Fungal cofilin presents a chemically mixed site: a helix with exposed isoleucine, methionine and valine side chains set among lysines and small serines, next to an N-terminal loop that carries a phenylalanine. A binder has to cover the greasy parts while accommodating the charges and hydroxyls around them.

Target sequence: MSFSGVKVAPECLEAFQELKLGKNLRYIVFKMNDAKTEIVVDKKSTEKDYDTFLGELPEQDCRYAVYDFEYNLGEGLRNKIVFISWSPDVSPIKSKMVYSSSKDTLRRAFTGITTDIQGTDFSEVSHETVLEKVTRK

The starting design is a 68-residue minibinder that faces cofilin with its second and third helices.

Starting sequence: PSEAEVRRALRITDAILSRLERSGRYTLRELIHLAYYMLDAFEGEDDNPEVDYQARRLYKLMQRVQNQ

Predicted complex (target, then binder):
Amino acid sequence: MSFSGVKVAPECLEAFQELKLGKNLRYIVFKMNDAKTEIVVDKKSTEKDYDTFLGELPEQDCRYAVYDFEYNLGEGLRNKIVFISWSPDVSPIKSKMVYSSSKDTLRRAFTGITTDIQGTDFSEVSHETVLEKVTRK
Amino acid sequence: PSEAEVRRALRITDAILSRLERSGRYTLRELIHLAYYMLDAFEGEDDNPEVDYQARRLYKLMQRVQNQ
Repeated sequence: MSFSGVKVAPECLEAFQELKLGKNLRYIVFKMNDAKTEIVVDKKSTEKDYDTFLGELPEQDCRYAVYDFEYNLGEGLRNKIVFISWSPDVSPIKSKMVYSSSKDTLRRAFTGITTDIQGTDFSEVSHETVLEKVTRK
Repeated sequence: PSEAEVRRALRITDAILSRLERSGRYTLRELIHLAYYMLDAFEGEDDNPEVDYQARRLYKLMQRVQNQ
């Protein structure tokens, strides 16, 4: 057995814990390295504008992301950490295959996430869509 | 991988996928294991249509288990 699976770089959990413990990070984007052997941090950001976050997602390749989603239903500000698996249909099949295969490996390293979103186009990860999913519970 | 190694890996992959498709009995773990086998066996075969065909078969089965 010459390949035992995609590894998660230690920086991924470190970045997640930074976001979760309230150190101003709003979102993290993760990607595979070029060799598709390891998941690494693509970007960490304090930017609160959700559309800026959506601009980080490539139109023709896959990513994972976590977003500290802030919303107000009239009772004050609330936050929920959302895990997003981004896999546009037009992505290379090799990329879609490996991201699909490795999702649970990354996801289970992240505690405290109650909302999981699979996105193949921007409507599936829009602010409205995420708001609906986080408030459903 | 050599040309002969790629042909062997394609035969193995095809046989496994055909068996899974025919039986309808497979787990996500089995599909992930096959995905990692393919990633390793077809390193550098980015423009190989036979590899792409098998990858699409595998991805379709994975979608059925994960999202259906």

Nothing here is measured experimentally; all structures and binding effects are computational predictions. Mutations are always in the binder, and each variant is compared with the working design, the best so far.

The first variant combines Y36N and Y59W. On helix 2, Y36 lies against cofilin F3, G5, V6 and S101 and hydrogen-bonds to its S102; on helix 3, Y59 covers cofilin I93, K96 and S100. It would seem that the pair leaves predicted affinity far lower. No reliable bound arrangement emerges, so the cause is unclear.

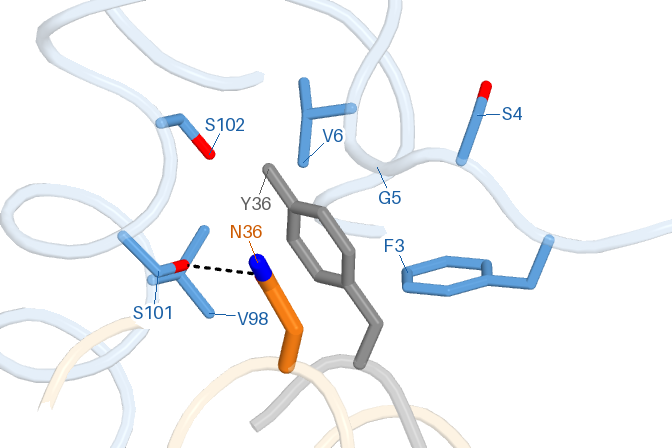
Y36N near cofilin F3, G5 and S102, with the old side chain gray, the new one orange and target residues blue. Each close-up shows one of several predicted models, with close polar atoms joined by dashes; the text counts only contacts that most of the models share.

Y36L replaces the same tyrosine, alongside R56K, whose arginine rests on cofilin I93. Logged both. Predicted affinity: greatly worsened. K56 keeps that contact, but L36 reaches only cofilin S4, and binder D40 leaves cofilin F3. A branched, apolar side chain may fit this loop poorly, though the mutations are not separated.

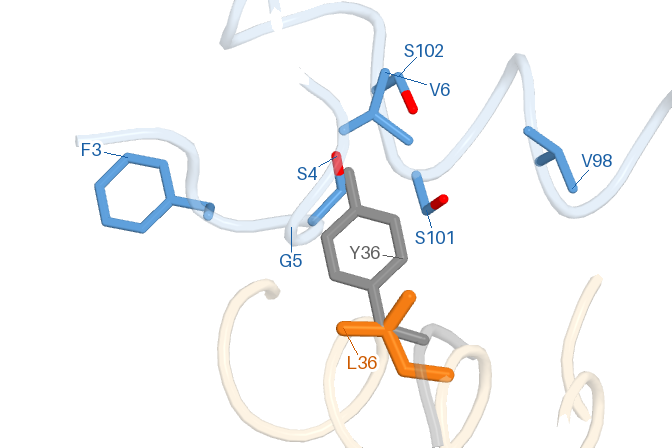
Y36L beside cofilin F3, S4, G5 and S101.

Next come H33Y, L39Y and D40A. H33 has no steady partner, L39 touches cofilin F3, K36 and V98, and D40 touches cofilin F3. The computed effect is strongly unfavorable for binding. The binder cannot be placed with confidence, leaving no new contacts to read.

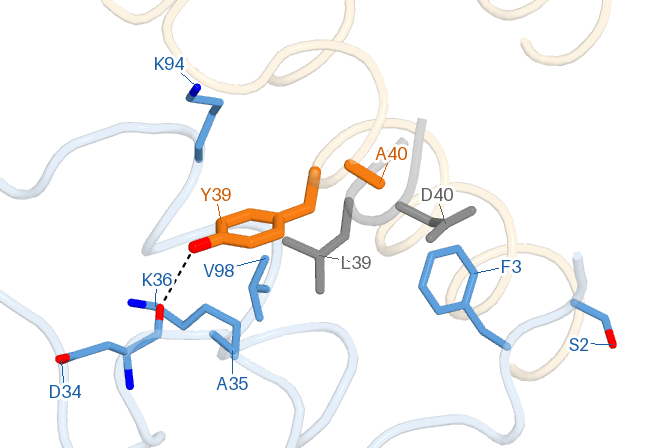
L39Y and D40A near cofilin F3, K36 and V98.

L39Y is now paired with D40L, again replacing both neighbors of cofilin F3. This appears to leave predicted affinity far lower, with no dependable pose. The shared L39Y suggests that tyrosine is too bulky here, but both variants also remove D40.

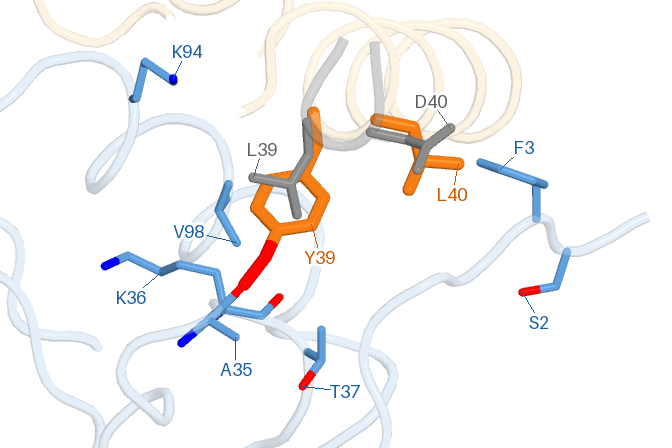
L39Y and D40L near cofilin F3, K36, K94 and V98.

I32V shortens a helix 2 side chain lying on cofilin S101. Predicted affinity: roughly maintained. V32 still meets that serine, so the missing carbon probably matters little. The starting sequence remains the working design.

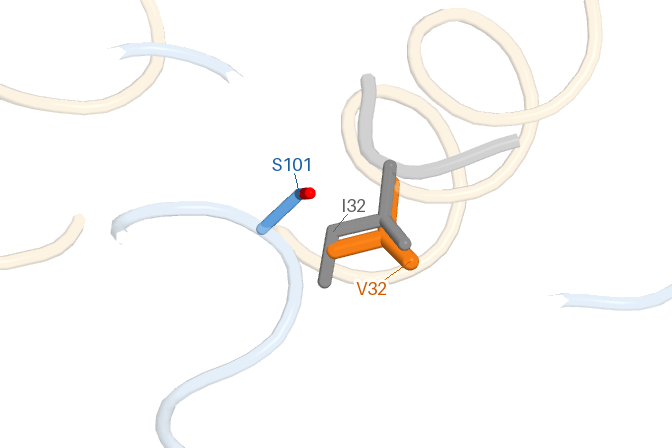
I32V beside cofilin S101.

Y36H, A55Y and Y59F change both interface tyrosines and an alanine touching cofilin I93. The computed effect is about neutral for binding, and none is kept. H36 holds cofilin F3 and G5, F59 retains the tyrosine's partners, and Y55 spans cofilin I93, K94 and M97. Wider coverage at 55 may offset losses elsewhere, including a hydrogen bond from binder Q66 to the target backbone.

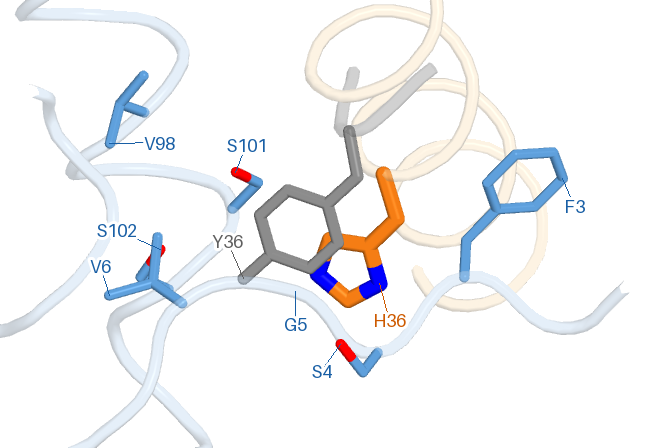
Y36H near cofilin F3, G5, V6 and S102.

M62F replaces a helix 3 methionine lying over cofilin S100 and S101. It would seem that M62F leaves predicted affinity higher, and it enters the working design. F62 covers the same serines, perhaps more snugly with its flat, rigid ring. The gain comes even though binder Y36 loses its hydrogen bond to cofilin S102.

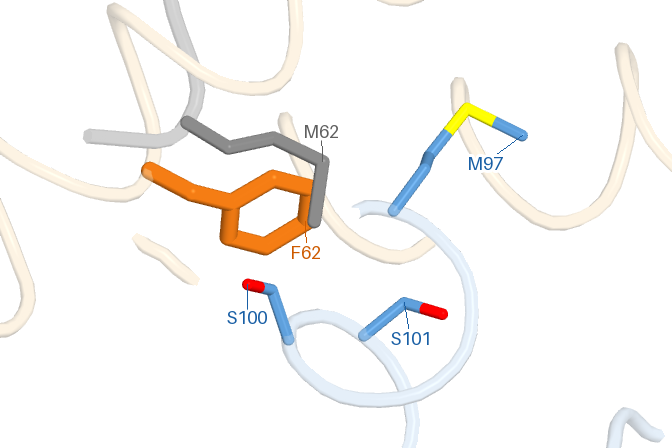
M62F near cofilin M97, S100 and S101.

Y36N returns with A55L. Y36 now touches cofilin F3, S4 and G5, and A55 touches cofilin I93. Logged both. Predicted affinity: improved, and both carry forward. N36 only grazes the loop, whereas L55 extends across cofilin I93, K94 and M97, and binder L28 meets cofilin D104. Added hydrophobic packing is a plausible reason, although neither mutation is tested alone.

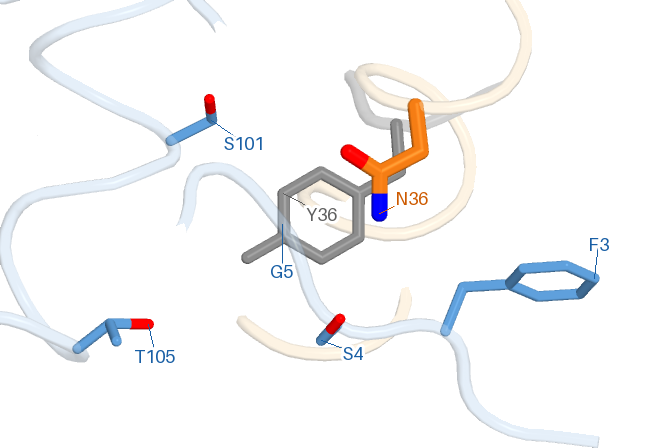
Y36N beside cofilin F3, S4 and G5.

L28H, D46F and R56I follow. L28 touches cofilin D104, loop residue D46 forms a salt bridge with cofilin K94, and R56 sits on cofilin I93 near the like charge of its K96. The computed effect is strongly unfavorable for binding. H28 gains a hydrogen bond to the aspartate and I56 keeps the isoleucine, but F46 merely leans on the lysine. Losing the charge pair may outweigh the gains.

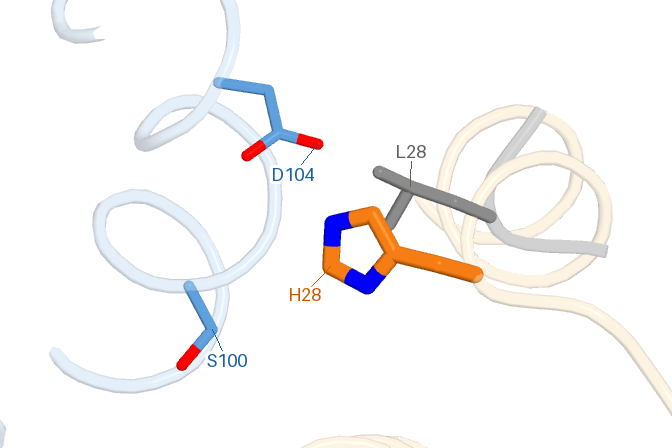
L28H near cofilin S100 and D104.

Y59F alone removes the hydroxyl from the ring covering cofilin I93, K96 and S100. It appears to leave predicted affinity far lower. F59 keeps the isoleucine and lysine but loses the serine. That contact may matter, since F59 retained it in the earlier neutral combination.

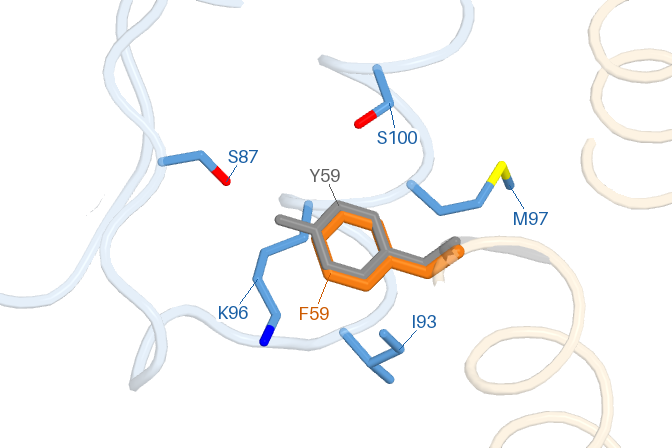
Y59F among cofilin I93, K96 and S100.

R56Q neutralizes the arginine resting on cofilin I93 near cofilin K96. Predicted affinity: about maintained, so R56 stays. Q56 preserves the packing without the adjacent like charges, suggesting that their repulsion costs little.

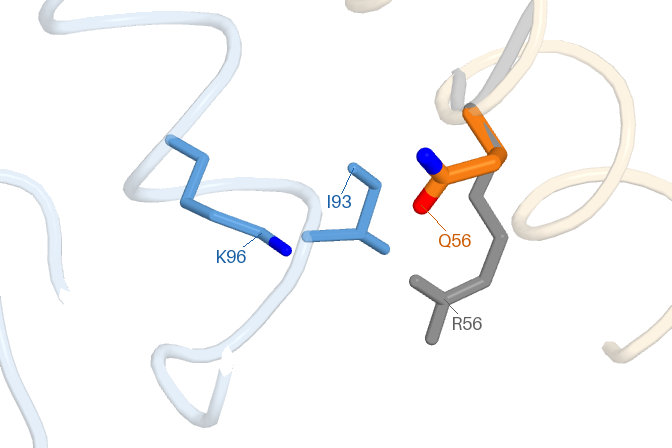
R56Q beside cofilin I93 and K96.

R29L, D46S and F62W alter, respectively, a residue with no steady contact, the partner of cofilin K94, and the ring over cofilin S100 and S101. The computed effect is strongly unfavorable for binding, and the placement is uncertain. The missing carboxylate or an oversized indole could be responsible.

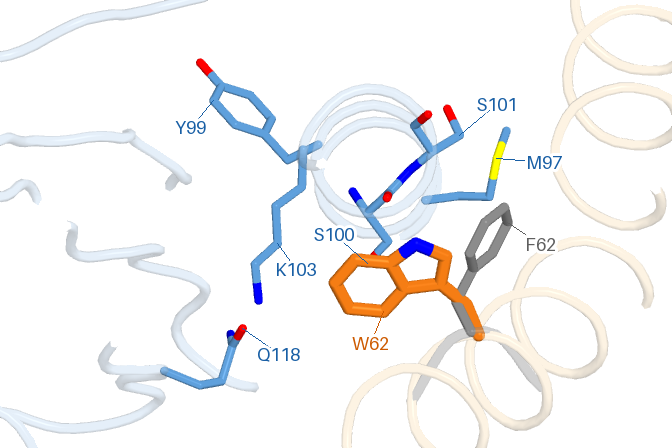
F62W laid onto the earlier design's pose, near cofilin M97, S100 and S101.

Y59F is tried with Q63M. Y59 covers cofilin I93, K96 and S100, while Q63 has no lasting contact. It would seem that the pair leaves predicted affinity far lower. M63 reaches Q118 on a cofilin strand, but F59 again lets go of the serine, and the new contact apparently does not compensate.

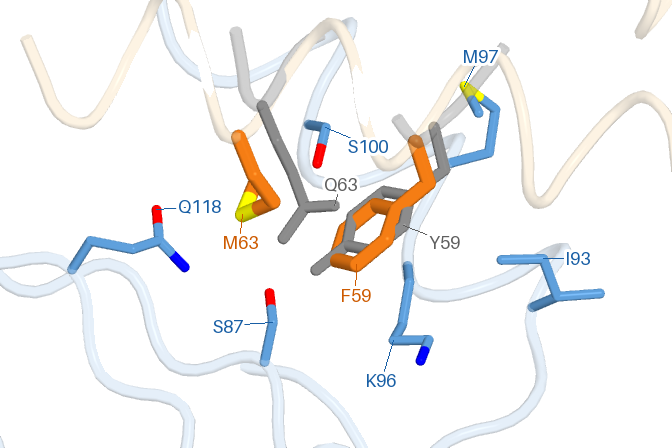
Y59F and Q63M near cofilin I93, K96, S100 and Q118.

Y59F and Q63M are joined by Q66F, replacing a glutamine that hydrogen-bonds to the backbone of cofilin S100. Logged all three. Predicted affinity: improved, and all enter the working design. F66 lies across cofilin S100, K103 and Q118, M63 also meets that glutamine, and F59 reaches cofilin S87. Only Q66F distinguishes this variant from the previous one, so it accounts for the recovery in this background. Its ring may supply the serine coverage that F59 gives up.

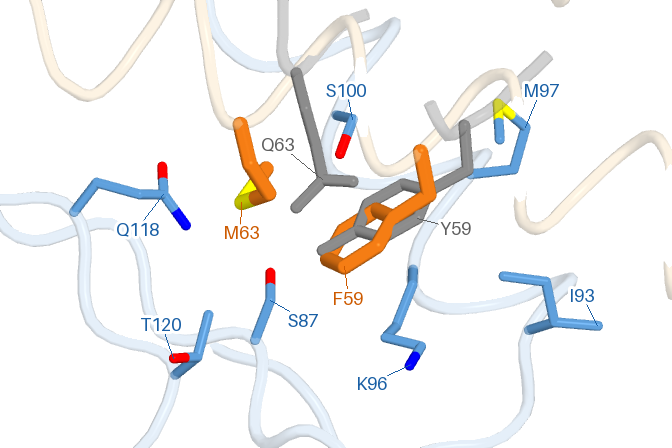
Y59F and Q63M near cofilin S87, I93, S100 and Q118.

I32A trims the residue on cofilin S101, and N67Y enlarges one that just brushes cofilin Q118. The computed effect is about neutral for binding, and neither is kept. A32 still touches the serine, while Y67 contacts cofilin Q118 and hydrogen-bonds to its E124. Binder F59 loses cofilin S87, so gains and losses may cancel.

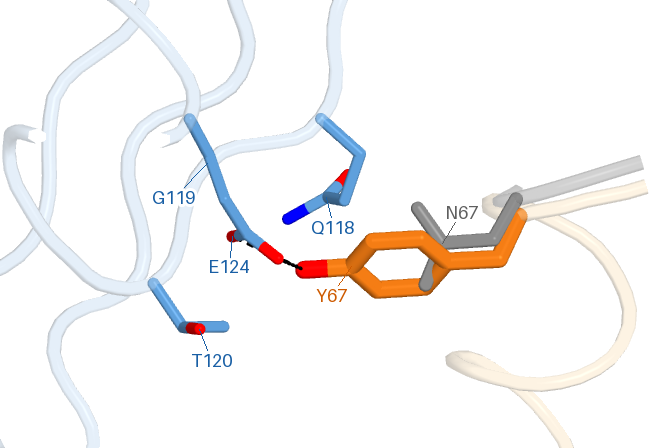
N67Y near cofilin Q118, T120 and E124.

A15R changes a helix 1 residue without steady target contact, and D40E lengthens an acid now skimming cofilin S2. They appear to leave predicted affinity about where it was, and are set aside. R15 finds no partner and E40 only grazes cofilin F3, which probably explains the lack of change.

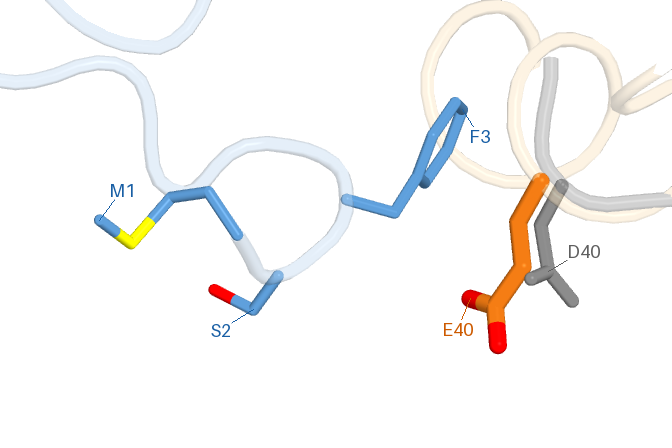
D40E beside cofilin M1, S2 and F3.

N36H replaces the asparagine, now resting on cofilin S4. Logged N36H. Predicted affinity: improved, and it is kept. H36 lies against cofilin F3 and G5. Binder D40 gains a hydrogen bond to the backbone of cofilin F3, and the backbone of binder F42 gains one to cofilin K94. A compact polar ring may seat helix 2 better against the loop.

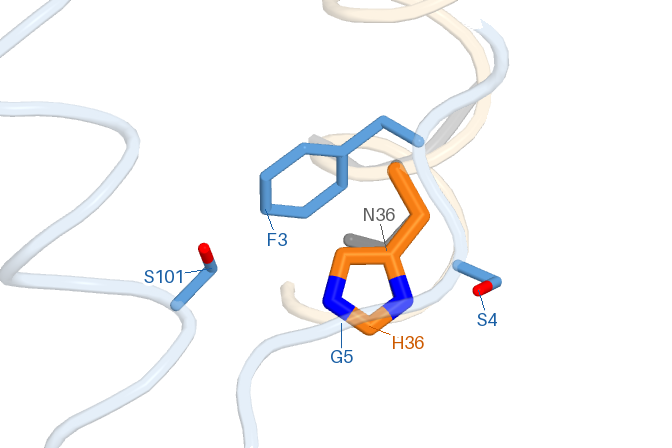
N36H beside cofilin F3, S4 and G5.

L55M replaces the leucine spanning cofilin I93, K94 and M97. The computed effect is about neutral for binding, so L55 stays. M55 touches only the target methionine, but binder L39 picks up cofilin K94, perhaps compensating.

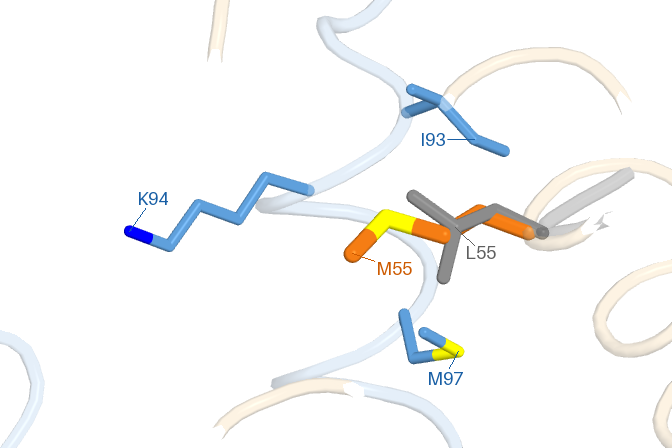
L55M near cofilin I93, K94 and M97.

The best design overall carries Y36H, A55L, Y59F, M62F, Q63M and Q66F relative to the start. It is predicted to bind far better, with a confidently modelled interface.

Final sequence: PSEAEVRRALRITDAILSRLERSGRYTLRELIHLAHYMLDAFEGEDDNPEVDYQLRRLFKLFMRVFNQ

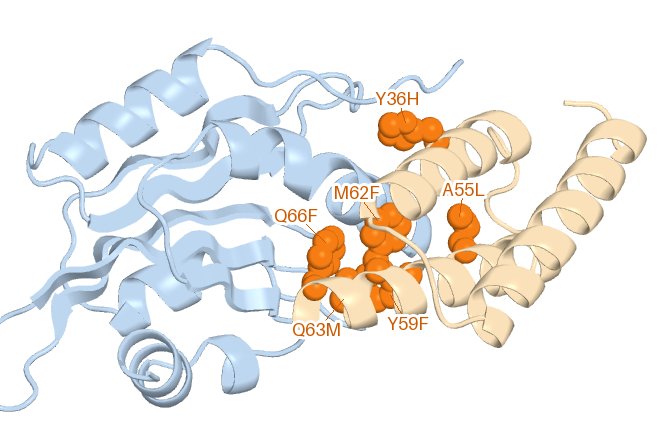
The final complex, with cofilin pale blue, the binder pale orange and side chains that differ from the start as orange spheres.

The predictions favor a broad hydrophobic face on binder helix 3. L55, L58 and F59 cover the region around cofilin I93 and M97, while F62 and F66 lay flat rings over the stretch around cofilin S100, with F66 and M63 reaching cofilin Q118. On helix 2, they favor a compact polar ring at 36 against the target's N-terminal loop, and retaining leucine at 39 among cofilin F3, M97 and V98. Keeping acids at binder positions 40 and 46, the latter paired with cofilin K94, also looks preferable, although that evidence comes from combined mutations.

Binder positions 32 and 56 tolerate modest changes, and extra contacts at 67 bring no evident predicted gain. The predictions argue against removing the Y59 hydroxyl unless nearby packing on cofilin S100 is preserved or replaced. They also suggest caution with leucine at 36, tyrosine at 39 and tryptophan at 59 or 62, each seen only in combinations expected to bind much more weakly.